User: The target is a cupin domain-containing protein from bacteria, and the binder is a 92-residue minibinder.
Target sequence: MKMTTTVKNAALDGSDFAPGLREYFEYRDTGVKEATGGMYAAHVIRAVAGKEVEPLWHTHTVGFQLFFVLQGWVEFEYEDIGVVRLEKGGSAFQPPNVRHRELRHSDDLEVLEIVSPAAFATSIVEEK
Starting binder sequence: GREVEAEIEEEDDDLFLYLYFPDTGTKVMIQVIRDPSKQPIGEPVEVSIPDADDEIMDEIHEFAQSLAEEGPVEDEDEVYEAFEEFVERLRR

The two are predicted to dock like this:
């Protein structure tokens, strides 16, 4: 498959964010999923002010998953390393099927997420 | 082979695939997200499997990932057929 150069600027008014599965987040597409035929996805996640996360334990079937905080902060809990707080410029690499949950985040949170493959399953699990 | 009970429901275009394993009491729900208002970037399949042994967990994850890799599902019969095939595999 041939990948193509893809360039997208953010809309100044934030109109390029769309709702997703979780009411507390919105997503801005970067075009990477289409450009790579689903080998990778990259999108910006922003918090919807006044909405709180449900701190349920999850796993993802990703092969690669990286979070990078662009604005605000987020607290994760990982089964193996416990509670961590990421602030602007901070990052987290999540290996396949690592058990984790989000505890809370700032109302102004924005995070870049990069995953491979672009489509994956998310499981709600019990803490071990 | 495992004894497993299976059921499919549809709500708001999404498909809900239920599995129950009587030997362990394990309950699994797999949601194939097809509702355009809910369709997340990168997460077309969500699984609820709160307590399962490693073998069940692995099988469910492999199946759920295969559904996610199929991309947007225009024909729910394809999902039904895949699920029936999976259930038969678990029973063998």
């Amino acid at each position: 498959m041939k990948m193509t150069t893809t360039v997208k600027n953010a809309a100044l008014d934030g109109s390029d964010f769309a709702p997703g599965l979780r009411e507390y987040f919105e997503y801005r597409d970067t075009g990477v999923k289409e450009a790579t035929g689903g080998m990778y996805a990259a999108h910006v996640i922003r918090a919807v002010a006044g909405k709180e996360v449900e701190p349920l334990w999850h796993t993802h079937t990703v092969g690669f998953q990286l979070f990078f905080v662009l604005q605000g902060w987020v607290e994760f809990e990982y089964e193996d390393i416990g509670v961590v707080r990421l602030e602007k410029g901070g990052s987290a690499f999540q290996p396949p099927n690592v058990r984790h949950r989000e505890l809370r985040h700032s109302d102004d949170l924005e995070v870049l997420e990069i995953v491979s493959p672009a489509a994956f399953a998310t499981s709600i699990v019990e803490e071990k | 082979g495992r004894e497993v009970e299976a059921e499919i429901e549809e709500e708001d275009d999404d498909l809900f695939l239920y599995l129950y394993f009587p030997d362990t009491g394990t309950k699994v729900m797999i949601q194939v997200i097809r509702d355009p208002s809910k369709q997340p970037i990168g997460e077309p399949v969500e699984v609820s499997i709160p307590d399962a042994d490693d073998e069940i967990m692995d099988e469910i994850h492999e199946f759920a990932q295969s559904l996610a890799e199929e991309g947007p599902v225009e024909d729910e019969d394809e999902v039904y057929e895949a699920f029936e095939e999976f259930v038969e595999r678990l029973r063998r």
Everything discussed here, structures and binding outcomes alike, is computed; nothing has been measured. The starting design is the current lead. Binder Gln65, in the first helix, hydrogen-bonds through its side chain to target Thr61 and to the backbone of Ala119 and Ala121, and also rests against Thr61. Could Gln65 to Arg boost the avidity of the binder for the target?

Advisor: No, it likely reduces binding, and by a large margin. The model finds no trustworthy placement for the variant, so Arg65's contacts can't be read. Since this is the only change, the predicted loss belongs to it. A likely reason is that a longer, charged side chain can't take over glutamine's compact set of polar contacts. Gln65 stays.

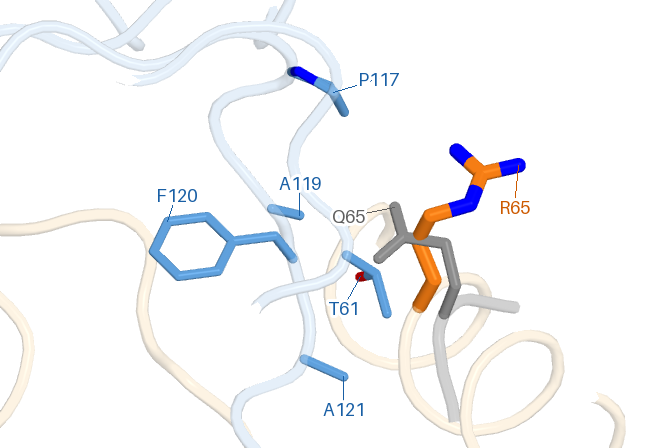
Close-up of binder Gln65 to Arg, with the old side chain in gray, the new one in orange and the target's Thr61, Pro117, Ala119, Phe120 and Ala121 in blue. In every panel, a dashed line is a polar contact in that particular model; the text goes by what most predictions agree on, which may be fewer bonds.

User: The next candidate combines Ile41 to Glu, Gln65 to Glu and Phe86 to Leu. Ile41, in a loop, lies against target Tyr27, Asp29 and His43. Gln65 has the contacts just described, and Phe86, in the second helix, has no steady contact with the target. Does this variant retain, exceed or fall short of the current lead's predicted binding?

Advisor: It falls far short of it, by prediction. Again the modelled complex is too uncertain to show what the new side chains touch. One plausible problem is Glu41, which would put a negative charge where an oily side chain sat, close to the target's own negative Asp29. With three changes together, the blame can't be divided. None is kept.

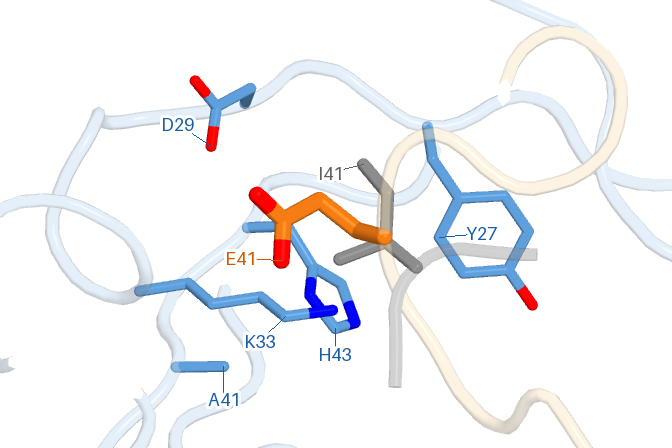
Close-up of binder Ile41 to Glu, with target residues Tyr27, Asp29, Lys33, Ala41 and His43.

User: Now imagine a binder that differs from the current lead by Gly42 to Ser, Glu46 to Tyr and Pro50 to Arg. Gly42, in a loop, pairs backbone to backbone with target Phe120. Glu46, in the binder's fourth strand, forms a salt bridge with target Arg22. Pro50, at the end of that strand, meets Glu126 through a backbone hydrogen bond and side-chain contact. How would its affinity compare?

Advisor: Higher than the reference, by prediction. Ser42 keeps the backbone pairing, adds a side-chain hydrogen bond to the backbone of Ala118 and touches Phe120. Tyr46 lies against Leu21 and Thr122, while Arg50 stays against Glu126 without the backbone bond. Elsewhere, the binder's Glu43 now forms a salt bridge with Arg22, Ile49 gains a backbone bond to Glu126, and Met57 reaches Val125. The broader set of contacts may explain the gain, but no single change can claim it. All three carry forward into the new current lead.

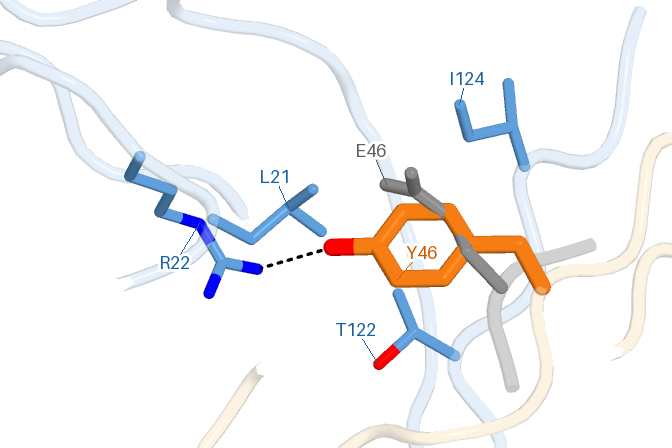
Close-up of binder Glu46 to Tyr, with target residues Leu21, Arg22, Thr122 and Ile124.

User: From that lead, take Ile33 to Arg, Glu43 to Asp and Tyr46 to Gln. Ile33, in a loop, sits on target Leu21. Glu43, also in a loop, has its salt bridge with Arg22, contact with Phe120 and a hydrogen bond to Thr122. Tyr46 covers Leu21 and Thr122. How does this variant stack up on predicted binding?

Advisor: Behind the current lead, by a clear but not extreme margin. Arg33 makes only slight contact with Leu21, and Gln46 only slight contact with Thr122. Asp43 keeps Phe120 and Thr122 but loses the salt bridge. Ser42 also loses its listed contacts, though His61 gains a hydrogen bond to Thr59 and Asp51 a backbone one to Glu126. The likely cost is oily and aromatic cover over Leu21, traded for polar side chains. The lead is unchanged.

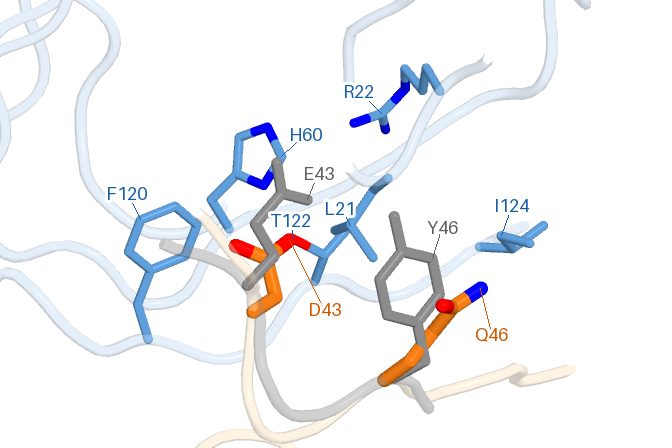
Close-up of binder Glu43 to Asp and Tyr46 to Gln, with target residues Leu21, Arg22, His60, Phe120, Thr122 and Ile124.

User: How would you characterise the impact of Glu43 to Met, Ala52 to Glu and Gln65 to Phe on the bound state? Glu43 and Gln65 have their polar contacts as before, Gln65 now also touching target Phe120. Ala52, in a loop, has no steady contact.

Advisor: The bound state is predicted to be strongly destabilised. No reliable arrangement emerges, so the new contacts remain unknown. Met43 and Phe65 both lack the polar groups needed to replace the hydrogen bonds at their positions, which may contribute, but the changes weren't separated. All three are dropped.

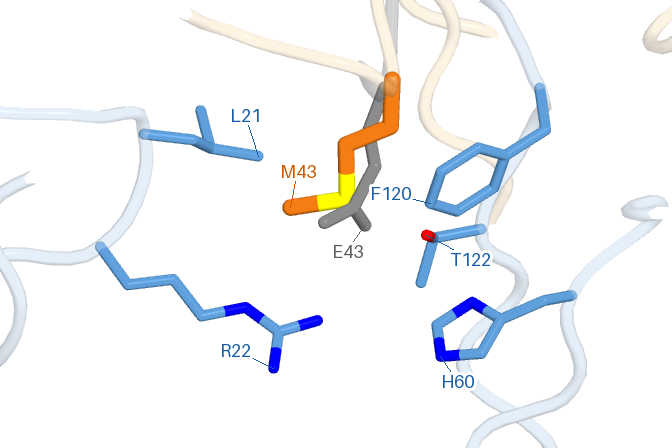
Close-up of binder Glu43 to Met, with target residues Leu21, Arg22, His60, Phe120 and Thr122.

User: Could Tyr46 to Val, Ile49 to Met and Arg50 to Tyr together boost the avidity of the binder? All three sit in the fourth strand. Tyr46 touches Leu21 and Thr122, Ile49 pairs through its backbone with Ile124 and Glu126, and Arg50 lies against Glu126.

Advisor: No, they likely reduce binding, though not drastically. Val46 still meets Leu21 but loses Thr122. Met49 keeps both backbone bonds, and Tyr50 touches Glu126 and Lys128. Swapping Arg50 for Tyr also removes a positive charge beside negative Glu126, a possible cost, but the bundle doesn't isolate it. The lead keeps Tyr46, Ile49 and Arg50.

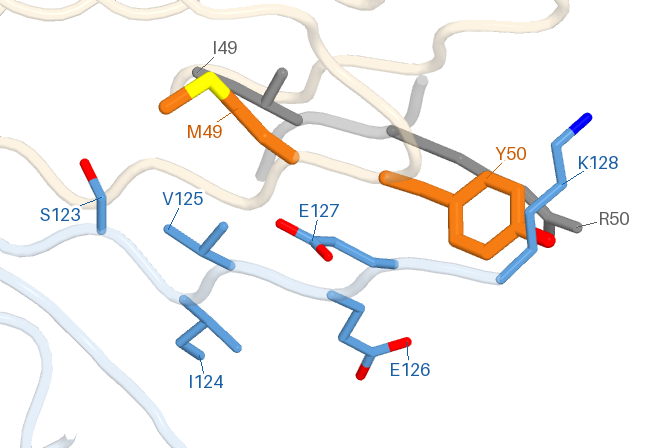
Close-up of binder Ile49 to Met and Arg50 to Tyr, with target residues Ser123, Ile124, Val125, Glu126, Glu127 and Lys128.

User: Next come Ser42 to Met, Val45 to Asp and Tyr46 to Leu. Ser42 hydrogen-bonds to the backbone of Ala118 and pairs with Phe120. Val45, in the fourth strand, rests on Ala121 and shares a backbone bond with Thr122. Tyr46 covers Leu21 and Thr122. Does the variant retain, exceed or fall short of the lead's binding?

Advisor: It falls far short in the predictions, with no dependable bound structure. Asp45 is a likely contributor, since it would place a charge against nonpolar Ala121. Met42 and Leu46 came along with it, so their separate effects stay open. None of the three is adopted.

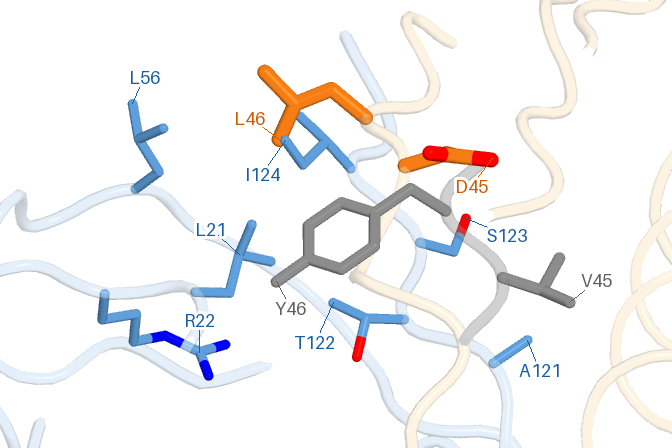
Binder Tyr46 to Leu and Val45 to Asp, with the variant laid onto the earlier design's pose and target residues Leu21, Arg22, Leu56, Ala121, Thr122, Ser123 and Ile124.

User: Imagine a version that differs from the lead by Ile41 to Glu, Ser42 to Gly and Val47 to Asn. Ile41 now lies against Tyr27 and His43, and Ser42 has its contacts with Ala118 and Phe120. Val47, in the fourth strand, touches Ser123 and pairs through its backbone with Thr122 and Ile124. How would its affinity compare?

Advisor: Much lower than the reference, as modelled. The interface isn't predicted with any confidence, leaving the replacements' contacts unresolved. Glu41 again swaps an oily side chain for a charged one, a reasonable suspect, but Gly42 and Asn47 may matter too. The lead stands.

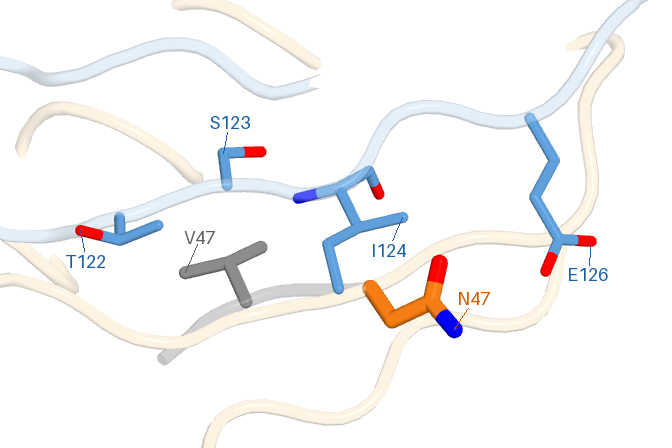
Binder Val47 to Asn, with the variant laid onto the earlier design's pose and target residues Thr122, Ser123, Ile124 and Glu126.

User: How does Pro44 to Ser with Ser48 to Gly and Ala64 to Leu stack up? Pro44, in a loop, sits against Ala119. Ser48, in the fourth strand, grazes Ile124, and Ala64, in the first helix, grazes Ala121.

Advisor: Far behind the current lead, by prediction. The model gives no firm position for the altered side chains. Leu64 is much bulkier than the alanine it replaces, so crowding near Ala121 is possible, but nothing here proves it. Pro44, Ser48 and Ala64 all remain.

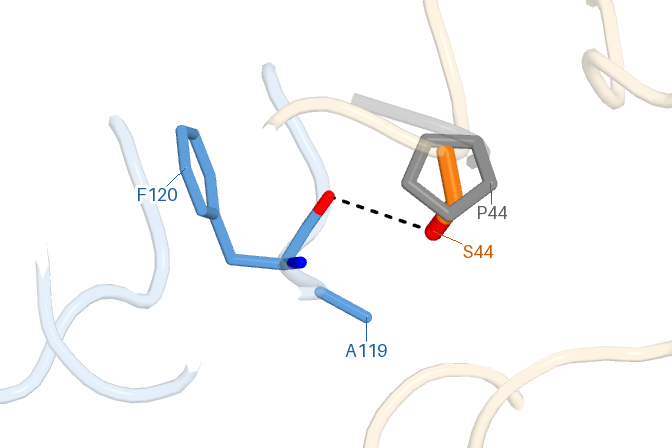
Close-up of binder Pro44 to Ser, with target residues Ala119 and Phe120.

User: What would Ile41 to Leu, Asp53 to Ala and Ala64 to Gly do to the bound state? Ile41 covers Tyr27 and His43, Asp53 is a loop residue without steady contact, and Ala64 only grazes Ala121.

Advisor: The bound state is predicted to be strongly destabilised, and its structure can't be called with confidence. The old contacts don't explain so large a drop: leucine is as oily as isoleucine, and the other two positions touch little or nothing. The cause stays open, and the lead keeps its original residues.

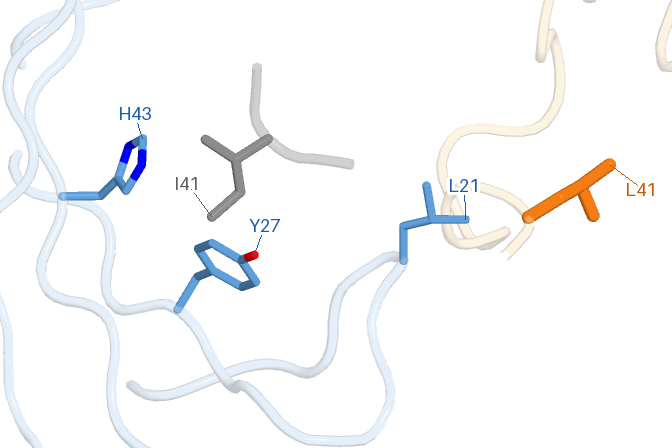
Binder Ile41 to Leu, with the variant laid onto the earlier design's pose and target residues Leu21, Tyr27 and His43.

User: Could Ile33 to Glu, Tyr46 to Val and Ala52 to Tyr boost the avidity of the binder? Ile33 sits on Leu21, Tyr46 covers Leu21 and Thr122, and Ala52 is free of steady contact.

Advisor: No, they likely reduce binding, and heavily. Glu33 has no steady contact, Val46 only skims Thr122 and Ile124, and Tyr52 only skims Arg99 and Glu126. Ser42 loses its contacts with Ala118 and Phe120, and Glu43 lets go of Phe120. Replacing oily Ile33 with a charged residue probably weakens the cover over Leu21. None of the changes is kept.

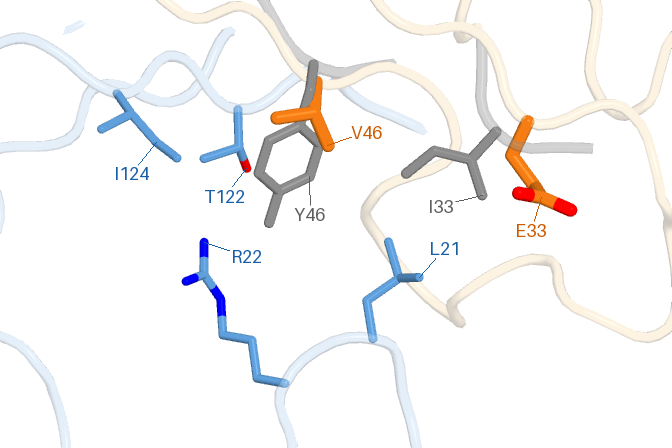
Close-up of binder Tyr46 to Val and Ile33 to Glu, with target residues Leu21, Arg22, Thr122 and Ile124.

User: Consider Val45 to Ile, His61 to Leu and Gln65 to Glu. Val45 touches Ala121 and pairs with Thr122. His61, in the first helix, lies against Thr61 and Ser123 and hydrogen-bonds to Ser123. Gln65 bonds to Thr61 and the backbone of Ala119 and Ala121. Does this retain, exceed or fall short of the lead's binding?

Advisor: It falls short, by a plain margin in the predictions. Ile45 keeps everything Val45 had. Leu61 barely meets Ser123, and Glu65 touches Thr61 but makes none of glutamine's hydrogen bonds. That lost polar bonding in the helix is the likelier source of the drop, though the changes weren't tested apart. The lead is unchanged.

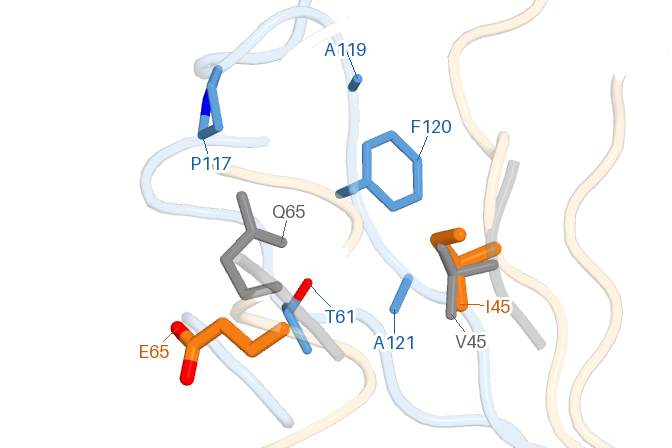
Close-up of binder Gln65 to Glu and Val45 to Ile, with target residues Thr61, Pro117, Ala119, Phe120 and Ala121.

User: Imagine the lead with Ile41 to Leu, Glu43 to Lys and Gln65 to Asn. The old residues touch Tyr27 and His43 (Ile41), Arg22, Phe120 and Thr122 (Glu43), and Thr61, Phe120 and the backbone of Ala119 and Ala121 (Gln65). How would its affinity compare?

Advisor: Much lower than the reference, by prediction, with no settled complex to inspect. Lys43 would set a positive charge near target Arg22, replacing attraction with repulsion. That is a likely factor, not an isolated one. All three changes are left behind.

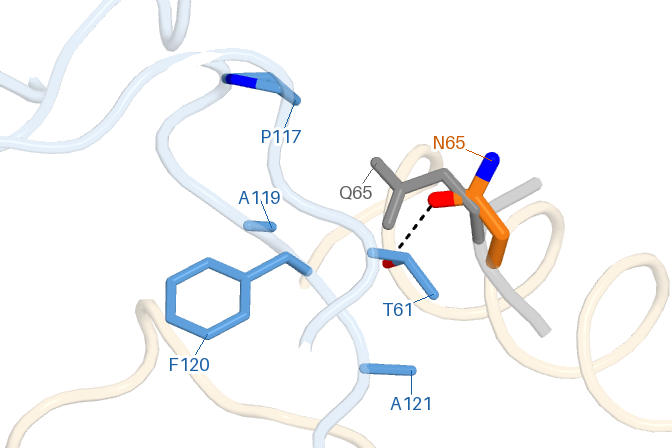
Close-up of binder Gln65 to Asn, with target residues Thr61, Pro117, Ala119, Phe120 and Ala121.

User: How does Glu43 to Ser, on its own, stack up against the lead? Glu43 has the salt bridge with Arg22, contact with Phe120 and the hydrogen bond to Thr122.

Advisor: Ahead of it, by a plain margin in the predictions. Ser43 gives up the salt bridge but keeps a hydrogen bond to Thr122 and gains one to the backbone of Phe120. Pro40 now touches Gly20, and His61 reaches Thr59, while Ser42 loses its listed contacts. Perhaps a small, uncharged polar side chain suits this spot better than a charged one. As the only change, it can be credited with the gain. Ser43 joins the current lead.

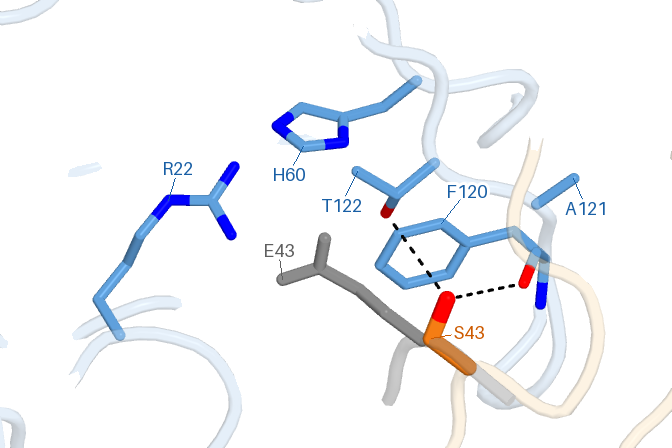
Close-up of binder Glu43 to Ser, with target residues Arg22, His60, Phe120, Ala121 and Thr122.

User: From this new lead, how would Ile41 to Glu, Ile49 to Leu and Ala68 to Pro affect the bound state? Ile41 lies on Tyr27 and His43, Ile49 pairs through its backbone with Ile124 and Glu126, and Ala68, in the first helix, touches Phe120.

Advisor: The bound state is predicted to be strongly destabilised, without a dependable pose. Glu41 puts charge in an oily contact once more, a likely part of the problem, but Leu49 and Pro68 can't be cleared. The lead keeps Ile41, Ile49 and Ala68.

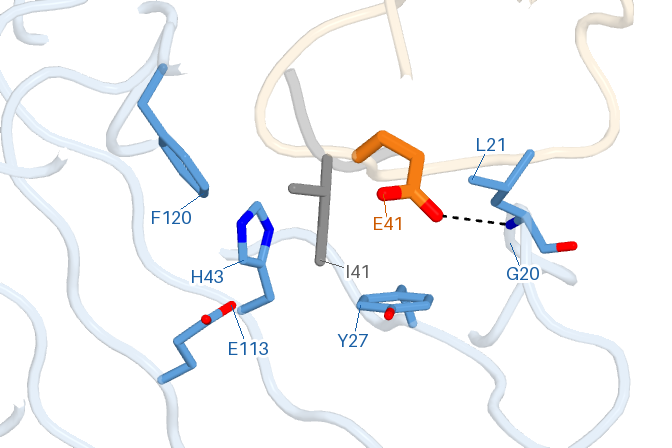
Close-up of binder Ile41 to Glu, with target residues Gly20, Leu21, Tyr27, His43, Glu113 and Phe120.

User: Could Val45 to Ile, Tyr46 to Arg and Val47 to Ala boost the avidity of the binder? In the fourth strand, Val45 touches Ala121 and pairs with Thr122, Tyr46 covers Leu21 and Thr122, and Val47 touches Ser123 and pairs with Thr122 and Ile124.

Advisor: Yes, they likely boost binding, by a plain margin. Yet each new residue makes the same listed contacts as the old one, and Pro40 loses Gly20. The contacts therefore don't explain the gain, and it can't be assigned to one change. All three are carried forward.

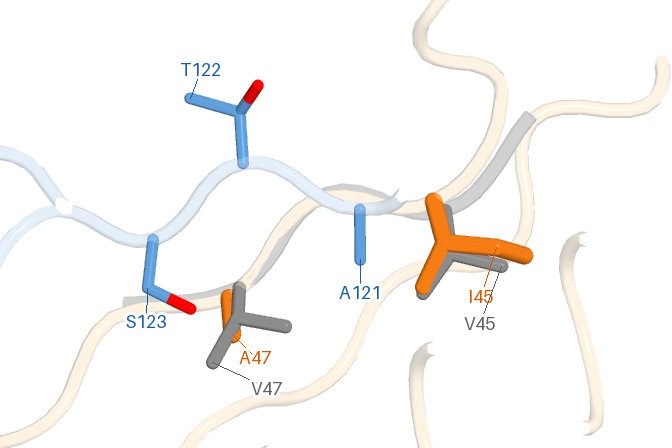
Close-up of binder Val47 to Ala and Val45 to Ile, with target residues Ala121, Thr122 and Ser123.

User: Which design ends up as the overall best?

Advisor: The one just formed. Relative to the start it carries Gly42 to Ser, Glu43 to Ser, Val45 to Ile, Glu46 to Arg, Val47 to Ala and Pro50 to Arg, and it is predicted to bind far better than the start.
Final binder sequence: GREVEAEIEEEDDDLFLYLYFPDTGTKVMIQVIRDPSKQPISSPIRASIRDADDEIMDEIHEFAQSLAEEGPVEDEDEVYEAFEEFVERLRR

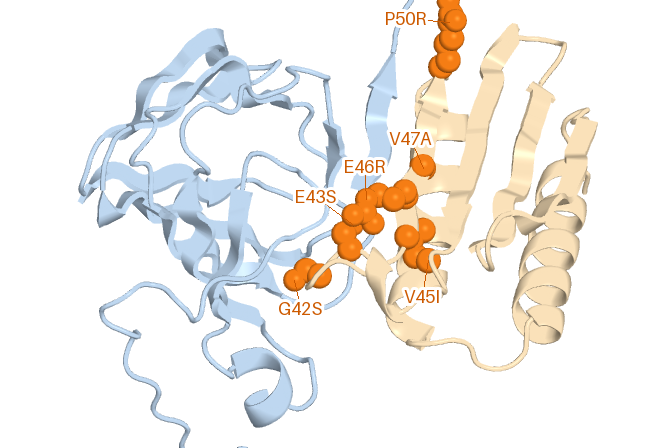
The whole final complex, with the target in pale blue, the binder in pale orange and the side chains that differ from the start as orange spheres.

User: What does this target want from a binder?

Advisor: The predictions favor a binder strand, residues 45 to 50, that pairs through its backbone with target residues 122 to 126. Along it, Ile45 suits the contact with Ala121, Ala47 is small enough to sit on Ser123, and Arg50 places positive charge near Glu126. Position 46 is less clear: Tyr and then Arg appear in improved designs, while Val, Gln and Leu appear only in weaker ones. Asp45 and Asn47 also appear only in weaker combinations.

In the loop before the strand, Ile33 and Ile41 offer oily cover for Leu21 and for Tyr27 and His43. Charged replacements there always accompany losses, and so does Leu41, though never alone. Small polar side chains are favored at 42 and 43, near Phe120. Ser43 over Glu43 is the best-supported choice, because it was tested by itself.

On the helix, keep Gln65 for its hydrogen bond to Thr61. Arg there is heavily penalised on its own, and Glu, Phe and Asn appear only in losing combinations. His61 offers polar contact with Thr59, and Ala64 and Ala68 are best left alone. Above all, avoid putting charge into the oily contacts or giving up the polar ones at Gln65. These remain predictions, and lessons drawn from grouped changes are the least certain.